# Mutational analysis of a minibinder against a 3-dehydroquinate synthase N-terminal domain-containing protein

Target sequence, from Verrucomicrobiales: MIERPIHLELAHRIEFTRNLFSSENSVLADVIAKSDGDFPHRVIAYVDGGVVGGNQNLLRDISSWFSGRDGELELVESPIVLPGGEPCKNDWSLVPEIWRSISENSIDRHSFVMAIGGGAFLDLVGFAASTAHRGVRMIRIPTTSLSQGDGGVGVKNGVNFFGKKNFVYAGGINSGTFLT

Starting minibinder, 70 residues: GFKFNMEADEIVVYQDEDGEYVVKIYLAYSYMHIRPGTDDLEEMKRLVIQFFRMLGIDNLIERFLEAANQ

Predicted starting complex, target first:
Amino acid sequence: MIERPIHLELAHRIEFTRNLFSSENSVLADVIAKSDGDFPHRVIAYVDGGVVGGNQNLLRDISSWFSGRDGELELVESPIVLPGGEPCKNDWSLVPEIWRSISENSIDRHSFVMAIGGGAFLDLVGFAASTAHRGVRMIRIPTTSLSQGDGGVGVKNGVNFFGKKNFVYAGGINSGTFLT
Amino acid sequence: GFKFNMEADEIVVYQDEDGEYVVKIYLAYSYMHIRPGTDDLEEMKRLVIQFFRMLGIDNLIERFLEAANQ
């Protein structure tokens, strides 16, 4: 894979895989291993509450997958479940909450923010990751056909304010997207 | 609430082709792009300052006003 920054946008990787958190699946680990930084690569994970409701084993599977790769990867805490769906883009308080957990876990430019959910959820977490400190790398795992569309894998993360759709956007480098 | 010291490399304020204000904030590895949806300087300032305060990134207000008043 050749990674090239663009004039207005940073480099972006898109990967296709099945059963991302199966113990035999190394795709996520391989993508992270190509990144700069020393092992273990530290990851904070945010999961859309609607996805948890539809997949009872997801949180356990994520935790087990990371524990099987101790020494390469570190999941800094249990996956953090936040409300998703379009209304989450109007809940501006979620951004400082994500910034707080990033800060408390010492997530930095060599770490990763991983987000699993629908497009609105991914935009919310992406906004927070892009604006945390000097920008934190993000791994996007879209779970709906809409969020897997071209727009859902883009580098812009819009949040609503004052009743205005996409009052603010944020973007950054090293977005990874996994389509399952 | 939680205060977050956002380190901006550069803050740029300009008007687009329709005369509406755009605020672009460059970070080391990312950017933030604010579109308040107004062509009125004072309304733009008020909305952006309110936005910074609500998110707890008040540290940007002084530099933003310097950029807006150019």

Binder strand 3 pairs with the target strand running from Phe167 to Gly171. Binder helix 1 covers a hydrophobic patch that includes target Trp92, Trp99, Phe161 and Phe162, while binder loops reach target Trp99, His133 and Arg134. All structures and effects here are computed predictions, with no experimental test. Each mutant is built on and compared with the baseline, the best design so far.

## Glu7Pro/Tyr31Trp/His33Glu

Binder loop residue Glu7 grazes target His133 and Arg134. In strand 3, Tyr31 lies against target Ala170 and Gly171, and His33 pairs with the target Tyr169 backbone.

With these mutations, predicted affinity increases, and the mutant becomes the baseline. Pro7 rests on target His133, Trp31 adds target Lys156 and Tyr169, and strand pairing persists. The larger ring may bury more surface, although its contribution is not isolated.

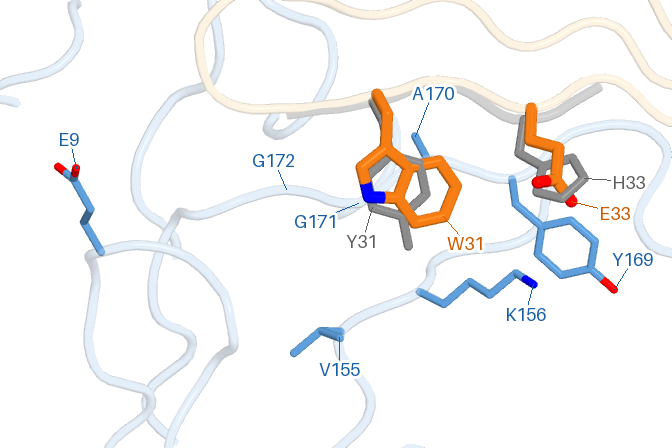
Tyr31Trp and His33Glu (old side chains gray, new orange) with target Lys156, Tyr169, Ala170 and Gly171 (blue). Dashes in these pictures mark polar contacts in a single prediction; the discussion ignores those that don't recur across predictions.

## Phe2Tyr/Phe4Met

In the binder's N-terminal loop, Phe2 contacts target Trp99 and Arg100, and Phe4 contacts target Trp99, Ala132 and His133.

The predicted effect on binding is an improvement, and both mutations are kept. Tyr2 adds target Pro96 and a hydrogen bond to Ser103, while Met4 retains only Trp99. The new hydroxyl is a plausible contributor.

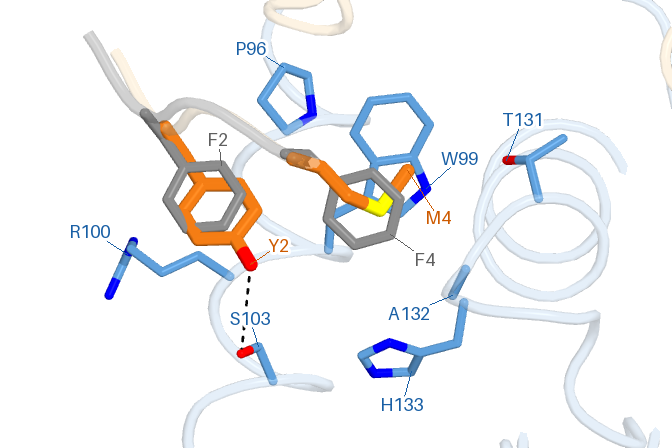
Phe2Tyr/Phe4Met with target Pro96, Trp99, Arg100, Ser103 and His133.

## Pro7Ala/Leu55Asn

Binder Pro7 touches target His133, and Leu55 in helix 1 sits among target Val95, Pro96, Trp99 and Phe161.

Once this pair is introduced, the modelled interaction weakens greatly. Ala7 makes only glancing contact, and Asn55 touches just target Trp92 and Trp99. A polar amide probably suits this hydrophobic patch poorly, and a new salt bridge from binder Glu33 to target Lys156 does not compensate.

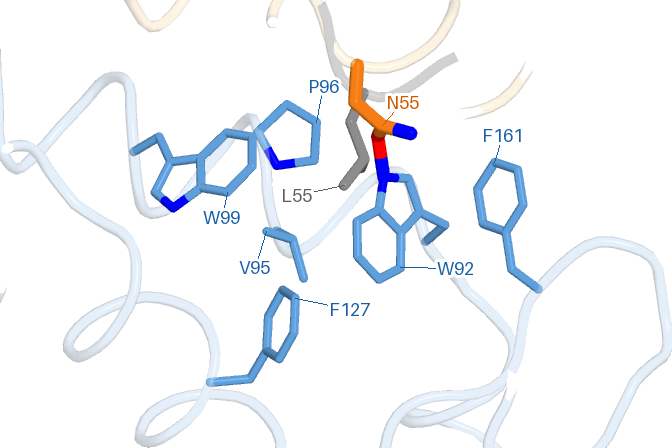
Leu55Asn with target Trp92, Val95, Pro96, Trp99 and Phe161.

## Met54Lys

Met54, in binder helix 1, lies against target Trp92, Phe161 and Phe162.

When Met54Lys is applied, binding should weaken, so methionine stays. Lys54 merely brushes target Phe161, likely because its charge favors water over an aromatic surface.

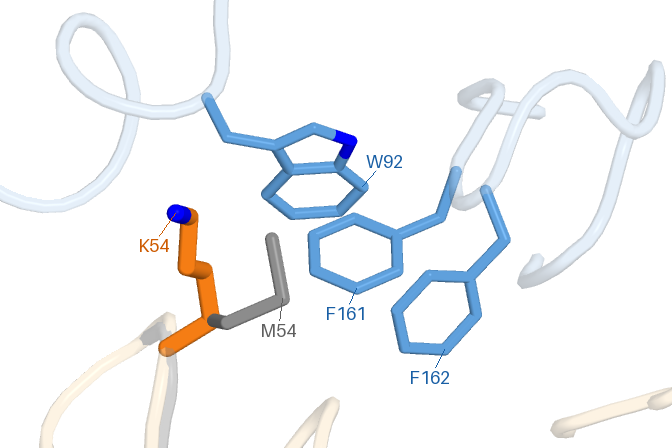
Met54Lys with target Trp92, Phe161 and Phe162.

## Glu10Met/Ile34Pro/Phe51Tyr

Glu10, in binder strand 1, forms a salt bridge with target Arg4. Ile34 in strand 3 and Phe51 in helix 1 both contact target Phe167 and Val168, and Phe51 also meets target Phe161 and Phe162.

The prediction is a much worse binder. The salt bridge disappears and Pro34 loses target Phe167, while Tyr51 keeps its partners. Proline, which lacks a backbone NH, may disturb the strand, and burying the tyrosine hydroxyl could add a cost.

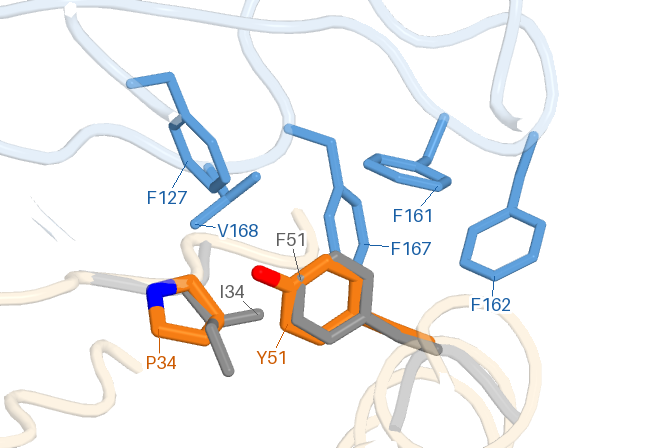
Phe51Tyr and Ile34Pro with target Phe161, Phe162, Phe167 and Val168.

## Met6Leu/Glu33Leu

Binder loop residue Met6 touches target Trp99 and Thr131, and Glu33 pairs with the target Tyr169 backbone.

The expected result is a large loss in affinity. Leu6 no longer reaches target Trp99, while Leu33 preserves the pairing. Either the shorter reach at position 6 or the loss of charge near target Lys156 could be responsible.

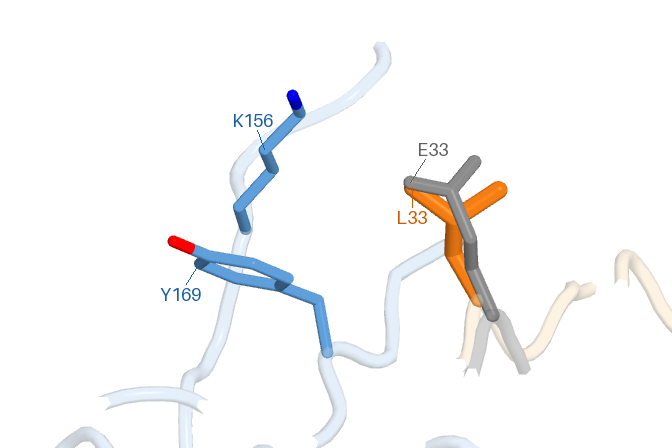
Glu33Leu with target Lys156 and Tyr169.

## Tyr26Ile/Leu55Met

Tyr26, in binder strand 2, rests on target Arg4, and Leu55 contacts target Val95, Pro96, Trp99 and Phe161.

In this mutant, computed affinity decreases relative to the baseline. Ile26 has no stable target contact, whereas Met55 keeps the leucine's partners and adds target Trp92. Losing the Arg4 contact may matter, as may the greater flexibility of methionine.

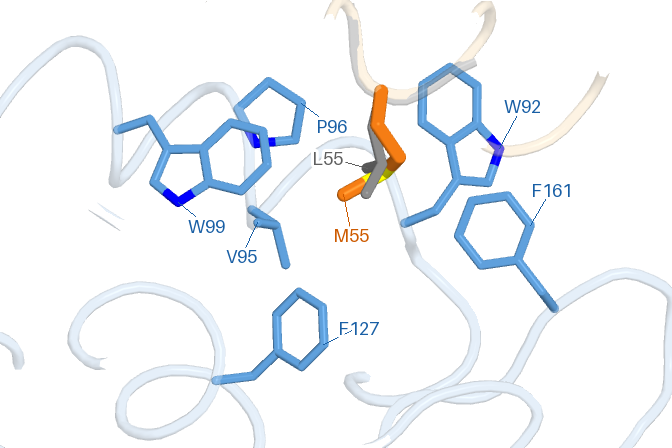
Leu55Met with target Trp92, Val95, Pro96, Trp99 and Phe161.

## Leu27His

Leu27, in the binder loop before strand 3, touches target Thr131.

The predicted effect on binding is roughly neutral, and the baseline keeps leucine. His27 contacts target Arg134 instead, and binder Ser30 gains a hydrogen bond to that residue's backbone. Binder Tyr29 loses its hold on target Arg109 and Arg134, so the changes may cancel.

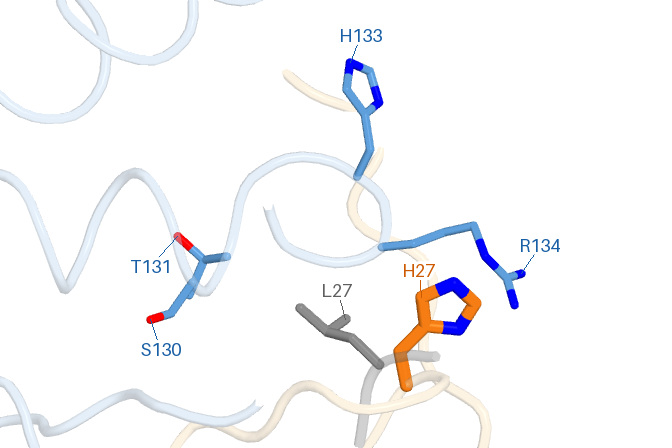
Leu27His with target Thr131, His133 and Arg134.

## Ser30Gly

Ser30, in binder strand 3, sits against target Ser130 and hydrogen-bonds to its backbone.

Once glycine is introduced, the modelled interaction strengthens, and this mutant becomes the baseline. Gly30 itself only skims the target, but binder Met4 gains target His133 and binder Tyr29 gains target Gly135. Removing a side chain from a tight spot may let nearby loops settle closer, outweighing the lost hydrogen bond.

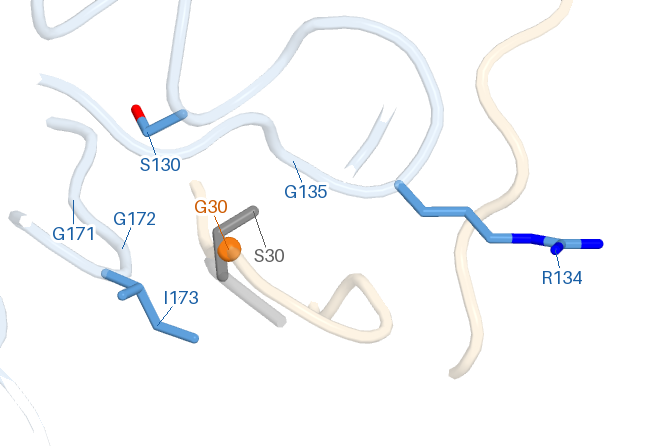
Ser30Gly with target Ser130, Arg134, Gly135 and Gly171.

## Ala28Gly/Ile34Tyr/Met54Ala

Binder loop residue Ala28 touches target Arg134. Ile34 contacts target Phe167 and Val168, and Met54 spans target Trp92, Phe161 and Phe162.

With all three applied, binding is expected to weaken sharply. Gly28 only grazes Arg134, Tyr34 trades Phe167 for Phe161, and Ala54 keeps only Phe161. Lost hydrophobic packing probably outweighs a new salt bridge from binder Asp9 to target Arg134.

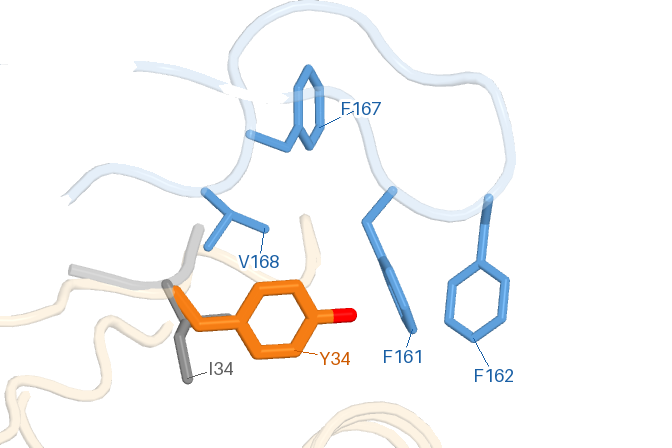
Ile34Tyr with target Phe161, Phe167 and Val168.

## Met4Val

In the current baseline, binder Met4 contacts target Trp99, Ala132 and His133.

Met4Val gives a far worse predicted binder. Val4 touches only Trp99, suggesting that a short, branched side chain cannot span this surface as methionine or phenylalanine can.

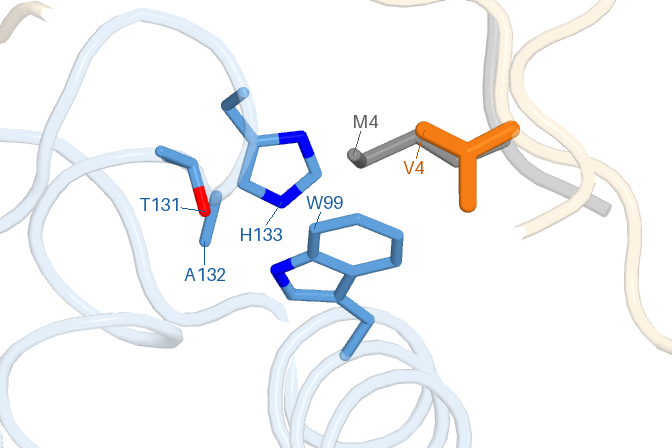
Met4Val with target Trp99, Ala132 and His133.

## Glu33Tyr/Ile57Val

Binder Glu33 pairs with the target Tyr169 backbone, and Ile57, in the loop after helix 1, touches target Trp99.

The prediction points to a large loss in affinity. Both new residues keep those contacts, which therefore do not explain the drop. Elsewhere, binder Met4, Met6 and Pro7 lose target His133, Thr131 and Arg134, respectively, so a loosened N-terminal loop may contribute.

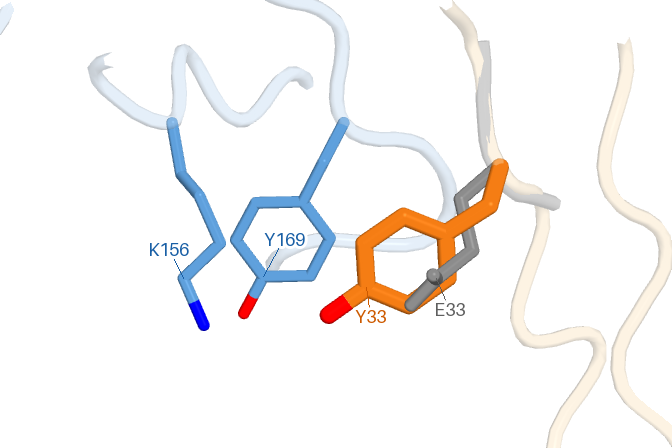
Glu33Tyr with target Lys156 and Tyr169.

## Trp31Phe

Binder Trp31 covers target Lys156, Tyr169, Ala170 and Gly171.

With phenylalanine here, predicted affinity falls below the baseline. Phe31 keeps the backbone hydrogen bond to target Gly171 but loses target Tyr169. The original tyrosine also lacks that contact, suggesting that it takes the larger indole ring to reach it.

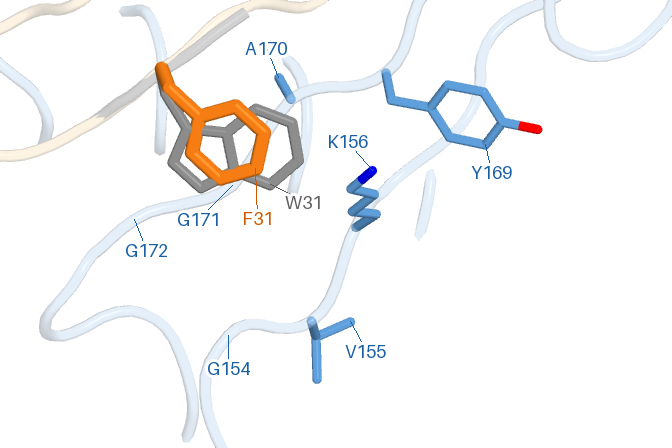
Trp31Phe with target Lys156, Tyr169, Ala170 and Gly171.

## Pro36Val/Phe51Leu/Leu55Val

Binder Pro36, just after strand 3, touches target Phe167. Phe51 contacts target Phe161, Phe162, Phe167 and Val168, and Leu55 contacts target Val95, Pro96, Trp99 and Phe161.

The computed effect on binding is a large reduction. Val36 adds a backbone hydrogen bond to target Lys164, but Leu51 loses Phe167, and Val55 loses Val95 and Pro96. The smaller helix side chains probably leave the hydrophobic patch underfilled.

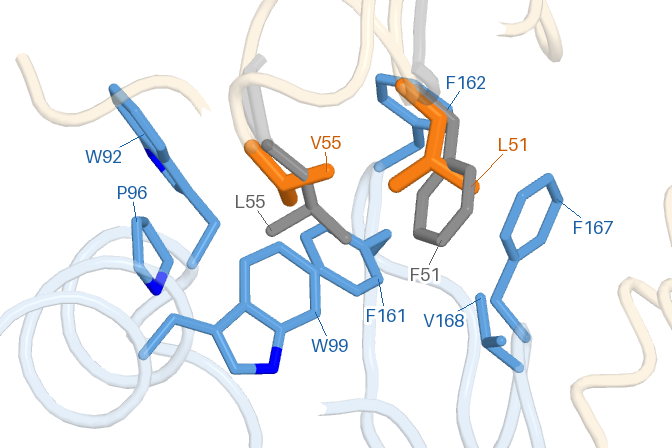
Phe51Leu and Leu55Val with target Pro96, Trp99, Phe161 and Phe167.

## Gly30Asp

Binder Gly30 lightly contacts target Ser130, Arg134, Gly171 and Gly172.

Once aspartate is introduced, the predicted interaction weakens greatly. Asp30 presses against target Ser130 and Gly171 and hydrogen-bonds to the Gly171 backbone, but binder Tyr29 loses target Gly135 and Ile173. As with serine, a side chain here seems to displace its neighbors, and partly burying a charge may add to the cost.

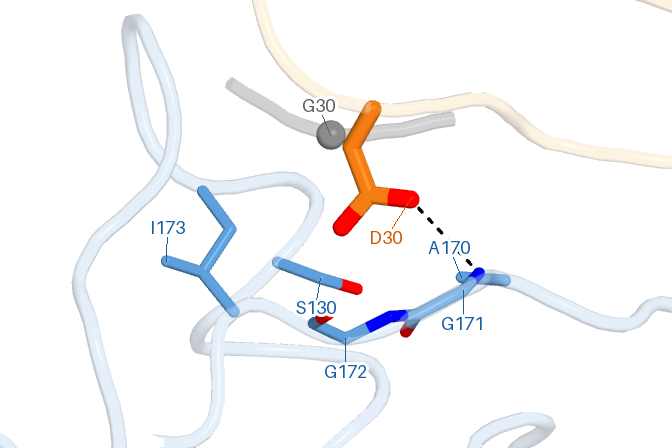
Gly30Asp with target Ser130, Gly171 and Ile173.

## Ile34Phe/Gln50Ala

Binder Ile34 lies on target Phe167 and Val168, and Gln50 in helix 1 touches target Phe162.

When this pair is applied, modelled binding weakens substantially. Both positions keep their partners, but binder Phe51 shifts from target Phe162 to Phe127. The bulkier Phe34 may crowd it, although the two mutations are not separated.

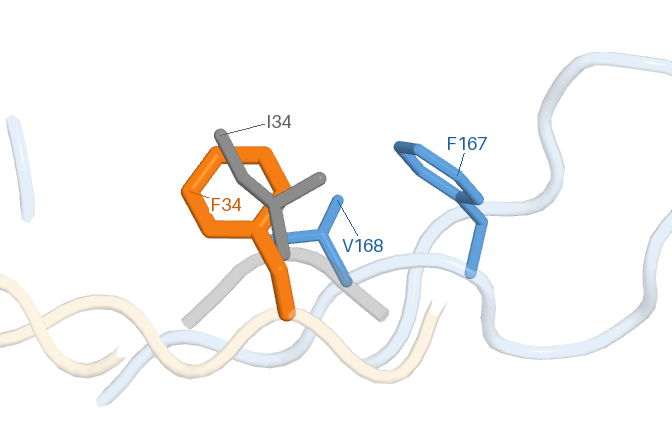
Ile34Phe with target Phe167 and Val168.

## Final design

The best design is Phe2Tyr/Phe4Met/Glu7Pro/Ser30Gly/Tyr31Trp/His33Glu. It is predicted to bind far better than the starting design, and its interface is modelled with confidence.

Final sequence: GYKMNMPADEIVVYQDEDGEYVVKIYLAYGWMEIRPGTDDLEEMKRLVIQFFRMLGIDNLIERFLEAANQ

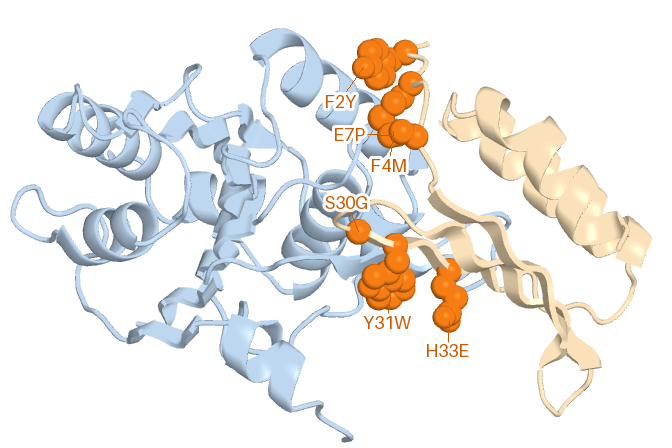
The final complex, with the target pale blue, the binder pale orange and the side chains that differ from the start as orange spheres.

## What the target wants from a binder

The predictions favor a binder strand that pairs with target Phe167, Tyr169 and Gly171 through binder positions 35, 33 and 31. Single mutations support glycine at binder position 30, tryptophan at 31, and long hydrophobic side chains such as methionine at 4 and 54. Combined mutations give less direct support to binder Ile34, Phe51 and Leu55 on the hydrophobic patch, to Glu33 near target Lys156, and to Tyr2, Met6 and Pro7 in the N-terminal loop.

They disfavor charged, polar or undersized residues against the hydrophobic patch, shorter side chains at binder positions 4 and 6, and probably proline or aromatic rings at 34. At position 30, leaving room is favored over the hydrogen bond that serine or aspartate provides.